The target is an archaeal HTH arsR-type domain-containing protein.

Target sequence: MELTENGILEVNLLNGIESIKINSDEEIEQIVKALSSQTRRNILRQIQLETDGLDVSNIASKLEMTEANISAQIKKLEKAGLIKCDYSSGQHGIRKISTLKYQKLTIAFL

Starting binder: DVEDLLEDMDPDVRREARRIARRLERRYGVEEMKGRARRRMLRRIMVQAIAIALVALGKLVNQ

Modelled complex:
């Protein structure tokens, strides 16, 4: 493991066709903060496994956490630009369905 | 200031990020800086330290 002493953070987001380089300190900060929690990383993993996306209830069940907790974590992931949330009507009310906005994230220390 | 960056974070990531940040602060000579420039540099250092900690601890997974 090697620490890059003079590195500048570069964050690249890829969705198969498009590559976006994140240059804003504030955007990089939000992405890094979002990834610093095991709960949020677990949420991303679950969403990655389901191409049609997952609603809050499904994620909460899979991770054995409350819907209130998961909803709060989803807001943080959405604010960081890592997921896209769409709303759909379901049998039991409005469903917030989360999908990955990007398939790959790379971090480079320059 | 930088303490809000460490909220809602894995304890091992937080601990490692603080260790890395202290080394970077010495490297960049933050003790010689003052005011807004110092605060801005400290925040950038902490963000970098968290990213390094995530990689070093194996928390990031290619997607």
């Amino acid at each position: 493991m090697e620490l890059t002493e003079n590195g500048i953070l570069e964050v690249n987001l890829l969705n198969g066709i498009e590559s976006i380089k994140i240059n804003s300190d504030e955007e990089i900060e939000q992405i890094v903060k979002a990834l610093s929690s095991q709960t949020r990383r677990n949420i991303l993993r679950q969403i990655q496994l389901e191409t049609d996306g997952l609603d809050v209830s499904n994620i909460a069940s899979k991770l054995e956490m409350t819907e209130a907790n998961i909803s709060a974590q989803i807001k943080k992931l959405e604010k960081a630009g890592l997921i896209k949330c769409d709303y759909s009507s379901g049998q039991h009310g409005i469903r917030k369905i989360s999908t990955l906005k990007y398939q790959k994230l790379t971090i480079a220390f320059l | 200031d930088v303490e809000d960056l460490l909220e809602d974070m894995d304890p091992d990531v937080r601990r490692e990020a603080r260790r890395i940040a202290r080394r970077l602060e010495r490297r960049y000579g933050v003790e010689e800086m003052k005011g807004r420039a110092r605060r801005r540099m400290l925040r950038r250092i902490m963000v970098q330290a968290i990213a390094i900690a995530l990689v070093a601890l194996g928390k990031l997974v290619n997607q």

All structures and binding outcomes here are predictions from a modeled interface, not measurements.

## Design 1

What follows from changing L to E at binder position 5, where the first helix rests against target E29 and K33?

Computed binding goes down. Glutamate touches only target K33, and binder D8 loses a backbone hydrogen bond to target R40. Added negative charge near target E29 is probably unfavorable.

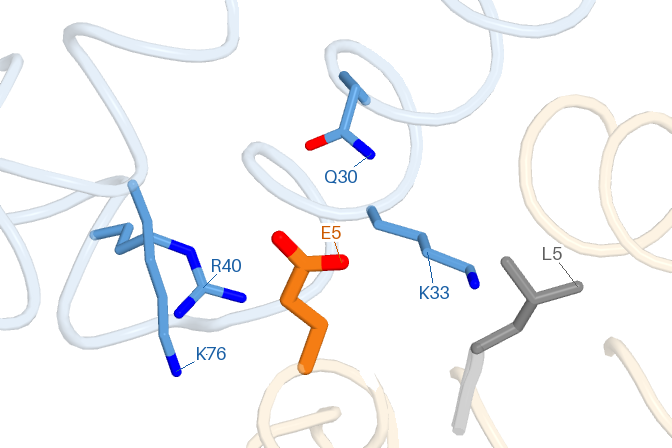
L to E at position 5 near target K33 and R40, with the old binder overlaid on the new pose (old side chain gray, new orange, target blue). These views use one predicted model apiece and draw its polar contacts as dashes; the text follows the consensus of the predictions, so the two can differ.

## Design 2

Binder L54, in the third helix, lies against target L35 and S36. What does L to F at position 54 do?

It is predicted to destabilize the complex greatly. The ring keeps both contacts and reaches target I107, so lost contacts are not the explanation; it may be too bulky.

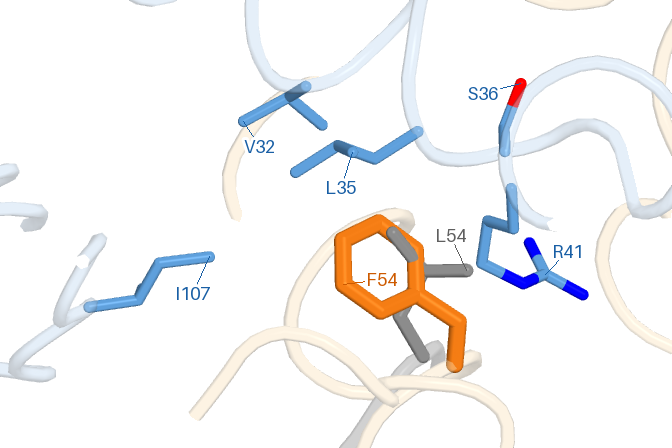
L to F at position 54, with target L35, S36 and I107.

## Design 3

Binder loop residue D10 hydrogen-bonds to the backbone of target S36 and Q38, touches S37 and forms a salt bridge with R41. How does D to Q at position 10 fare?

Computed binding drops sharply. Glutamine hydrogen-bonds to target Q38 and R41, but the backbone bonds and salt bridge disappear. The site seems to suit a short, negative side chain.

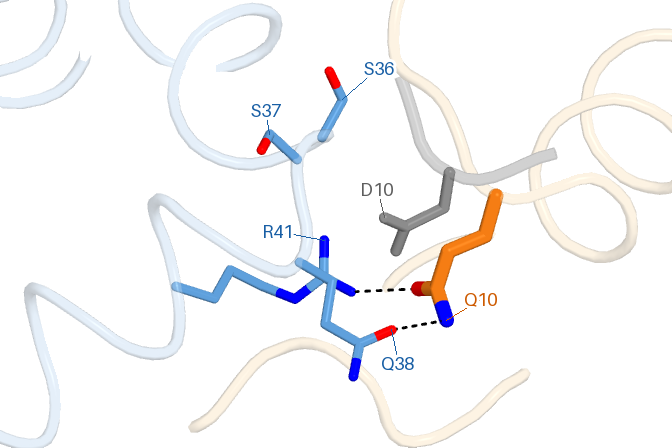
D to Q at position 10, with target S36, S37, Q38 and R41.

## Design 4

What about I to R at position 52, where the binder's third helix meets target L3 and F109?

Computed binding goes up, and this becomes the current lead. Arginine makes no lasting target contact here, so the contacts leave the gain unexplained.

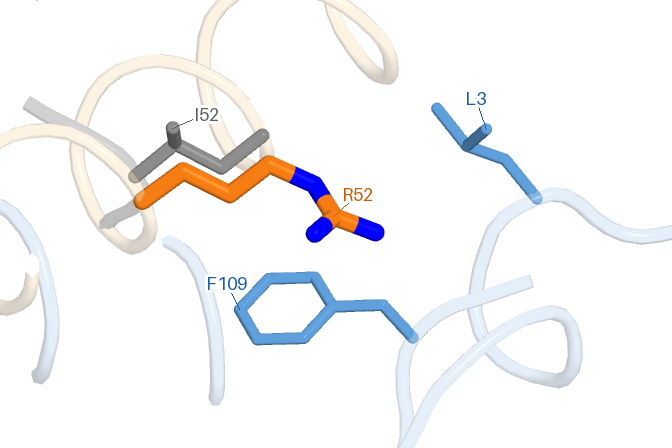
I to R at position 52, with target L3 and F109.

## Design 5

Binder R43 forms a salt bridge with target E29, while binder K59 touches the like-charged target R41. What happens with R to I at position 43 and K to S at position 59?

Computed binding falls steeply, and the binder cannot be placed reliably, leaving its contacts unknown. Losing the salt bridge may outweigh any relief of repulsion, but neither substitution is tested alone.

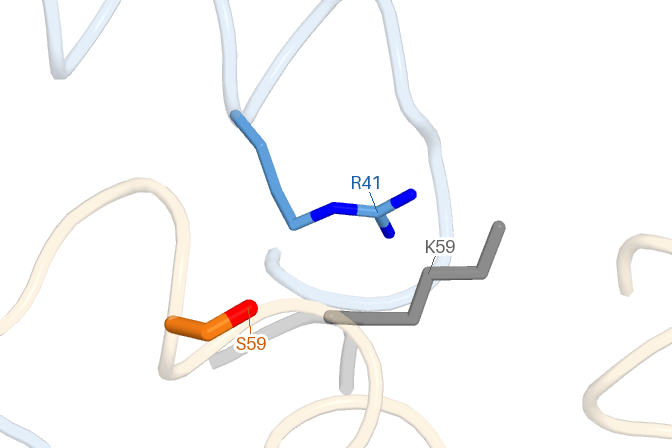
K to S at position 59 near target R41, with the variant overlaid on the earlier pose.

## Design 6

Binder L5 touches target E29 and K33, and third-helix I50 touches target V32. What comes of L to R at position 5 with I to Q at position 50?

The pair is predicted to destabilize the complex strongly. The pose shifts, binder R5 has no steady partner, and binder D8 loses its salt bridge to target K76. Glutamine still meets target V32, perhaps a poor match for a polar group, though either substitution could be responsible.

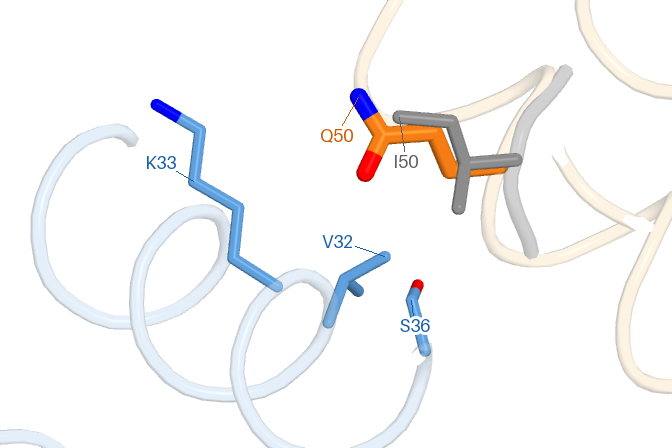
I to Q at position 50, with target V32, K33 and S36.

## Design 7

Binder R36, in the third helix, has no persistent target contact. What is the effect of R to A at position 36?

Computed binding is essentially unchanged, and the current lead stays. Alanine finds no partner either, as expected away from the interface.

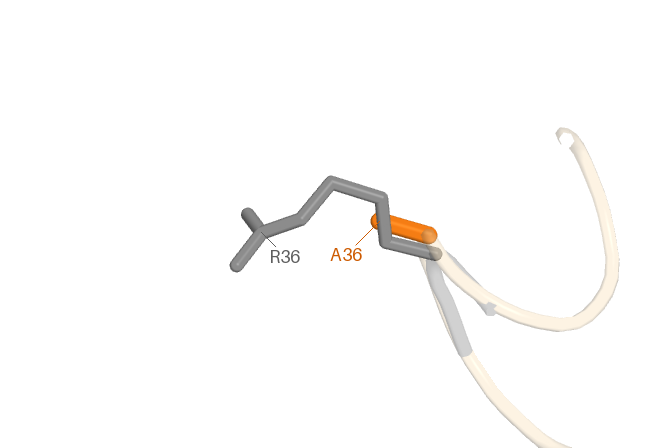
R to A at position 36, with no target residue close enough to draw.

## Design 8

Binder D10 engages target S36 through Q38 and R41, while the binder's third-helix R40 has no regular partner. How do D to N at position 10 and R to Y at position 40 fare together?

Computed binding goes down. In a shifted pose, tyrosine touches target L3 and hydrogen-bonds to D25. Asparagine keeps the backbone bonds, but the salt bridge to target R41 becomes a hydrogen bond. Lost charge would fit design 3 too, although tyrosine may contribute.

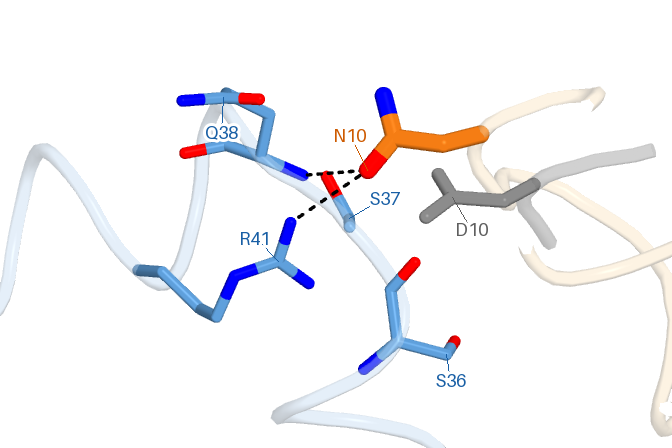
D to N at position 10, with target S36, S37, Q38 and R41.

## Design 9

What does R to Q at position 40 do, replacing that same unengaged binder arginine?

Computed binding holds about level, and the substitution is not kept. Glutamine also lacks a steady contact, suggesting that neither side chain contributes much.

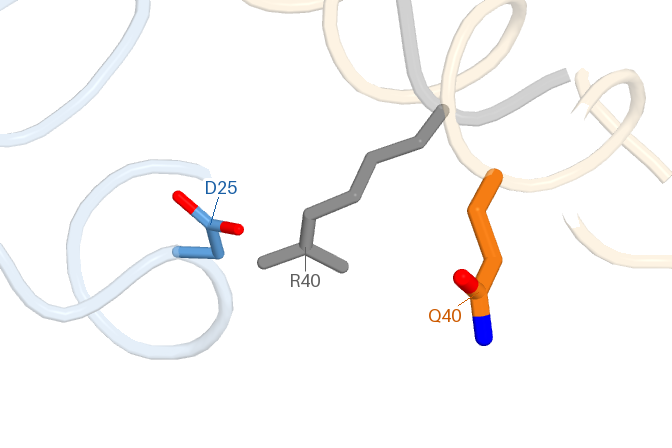
R to Q at position 40, with target D25.

## Design 10

Binder L5 lies against target E29 and K33, and second-helix Y28 grazes target L3. What follows from L to V at position 5 and Y to R at position 28?

Computed binding scarcely moves, so the current lead stands. Valine retains only target K33, and arginine has no stable partner. This suggests that the loss in design 1 owes more to charge than to reduced packing.

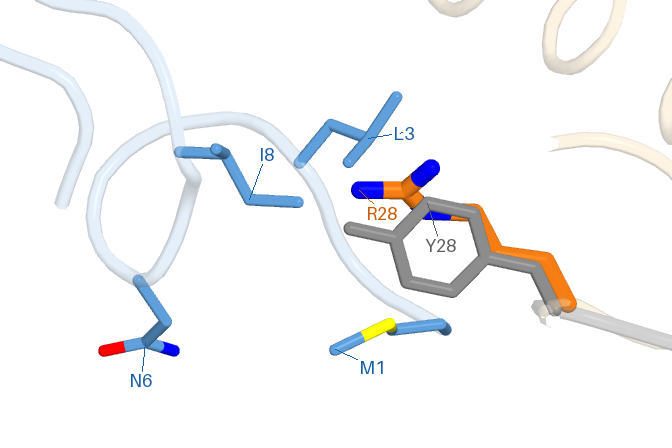
Y to R at position 28, with target M1, L3, N6 and I8.

## Design 11

How does L to V at position 54 affect the binder, given that leucine touches target L35 and S36?

It is predicted to leave the complex about as stable, and is not carried forward. Valine keeps target S36 and trades L35 for M1. The position apparently accepts a smaller side chain more readily than phenylalanine.

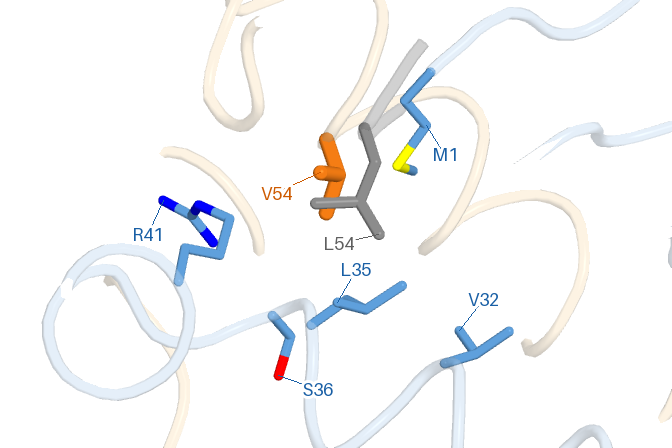
L to V at position 54, with target M1, L35 and S36.

## Design 12

Binder Q48, in the third helix, rests on target F109. What happens with Q to A at position 48?

The substitution is predicted to stabilize the complex and joins R52 in the current lead. Alanine only brushes target I8, L9 and F109, but the pose shifts, bringing binder M41 against target I8 and binder A51 against target V32. A small side chain may let the helix settle more snugly.

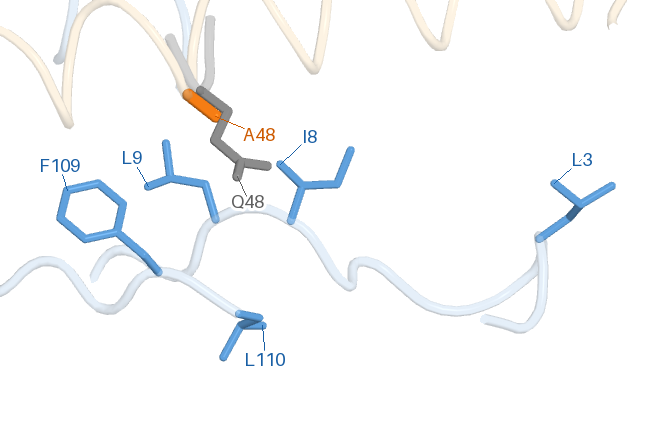
Q to A at position 48, with target I8, L9 and F109.

## Design 13

The binder's third-helix I45 grazes target I8, and its loop residue L60 contacts target L35. What do I to V at position 45 and L to I at position 60 do?

Computed binding goes up, and both enter the current lead. Valine still grazes target I8, while isoleucine lightly touches target R41, L105 and I107. Binder R44 and A48 replace M41 against target I8. This repacking may help, but neither substitution can be credited alone.

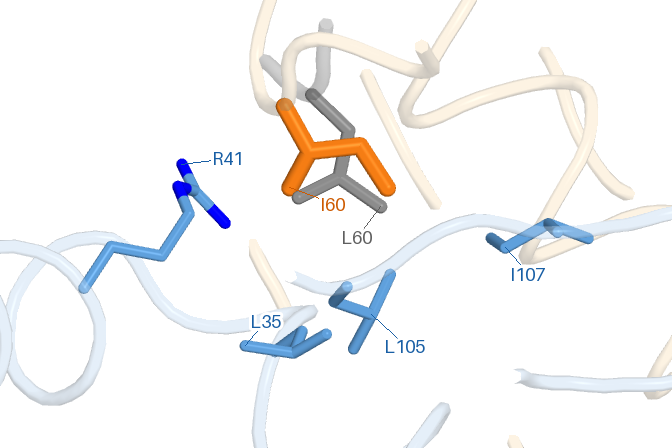
L to I at position 60, with target L35, R41, L105 and I107.

## Design 14

Binder A48 now sits against target I8. What comes of A to F at position 48?

Computed binding goes far down. The ring reaches target M1, L3 and F109, but binder Y28 loses target I8, and binder R44 loses its bond to the target E5 backbone. As with glutamine, bulk here probably hinders a close fit.

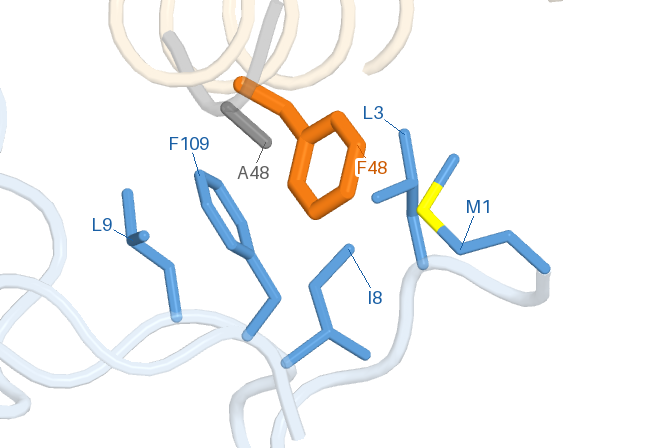
A to F at position 48, with target M1, L3, I8 and F109.

## Design 15

The binder's third-helix R44 hydrogen-bonds to the backbone of target E5 and N6, touches I8 and forms a salt bridge with D25. Binder I50 contacts target V32. How do R to H at position 44 and I to L at position 50 fare?

Together they are predicted to destabilize the complex severely. Leucine keeps target V32. Histidine bonds to the target M1 backbone and touches E2, L3 and D25, without a salt bridge. Losing arginine's network is a likely cause, though leucine's share is unknown.

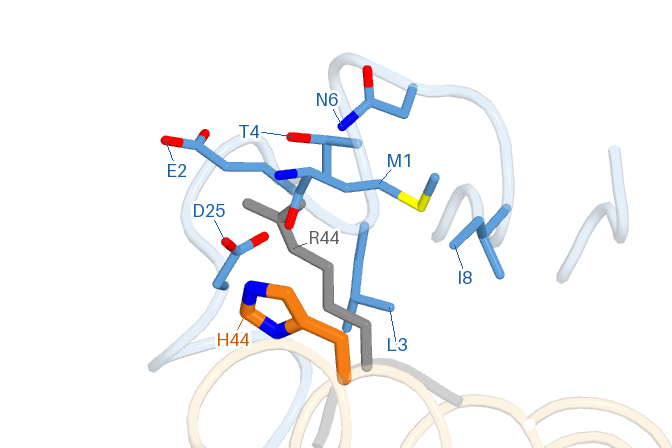
R to H at position 44, with target M1, E2, L3 and D25.

## Design 16

What about R to L at position 44 alone, replacing the binder arginine that engages target E5, N6, I8 and D25?

Computed binding goes down. Leucine touches target L3 and D25 without hydrogen bonds or a salt bridge, and binder A48 loses target I8. Both replacements suggest that arginine's reach and charge matter.

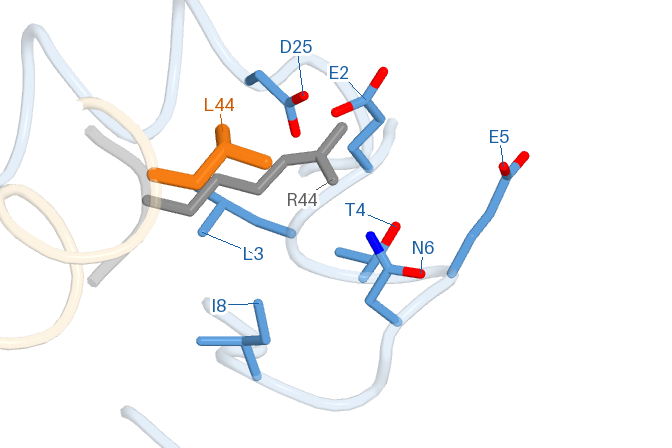
R to L at position 44, with target L3, E5, N6, I8 and D25.

## What the predictions favor

Design 13 is the best overall, with computed binding far above the start. It carries I to V at position 45, Q to A at position 48, I to R at position 52 and L to I at position 60.

Final binder: DVEDLLEDMDPDVRREARRIARRLERRYGVEEMKGRARRRMLRRVMVAAIARALVALGKIVNQ

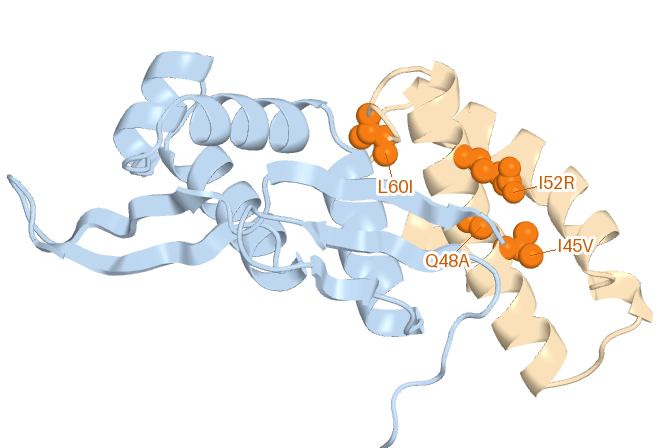
The final complex, with the target pale blue, the binder pale orange and substituted side chains as orange spheres.

The predictions favor a compact nonpolar face on the binder's third helix, where V47, A48, I50, A51 and L54 cover target I8, I28, V32, L35 and F109. Alanine does best of the residues tried at 48, leucine or valine serves at 54, and phenylalanine is disfavored at both. Arginine is preferred to isoleucine at 52 for unclear reasons, though it touches target F109 in the final model.

Around this face, the predictions favor matched charges: binder D10 for target R41 and the backbone of S36 and Q38, and binder R44 for target D25 and the backbone of E5 and N6. Binder D8 pairs with target R40 and K76, and binder R43 with target E29, though neither is tested alone. Binder positions 36 and 40 tolerate alanine and glutamine, respectively. Computed binding is best preserved by avoiding charge at binder position 5, keeping aspartate at 10 and arginine at 44, and leaving the nonpolar face uncrowded.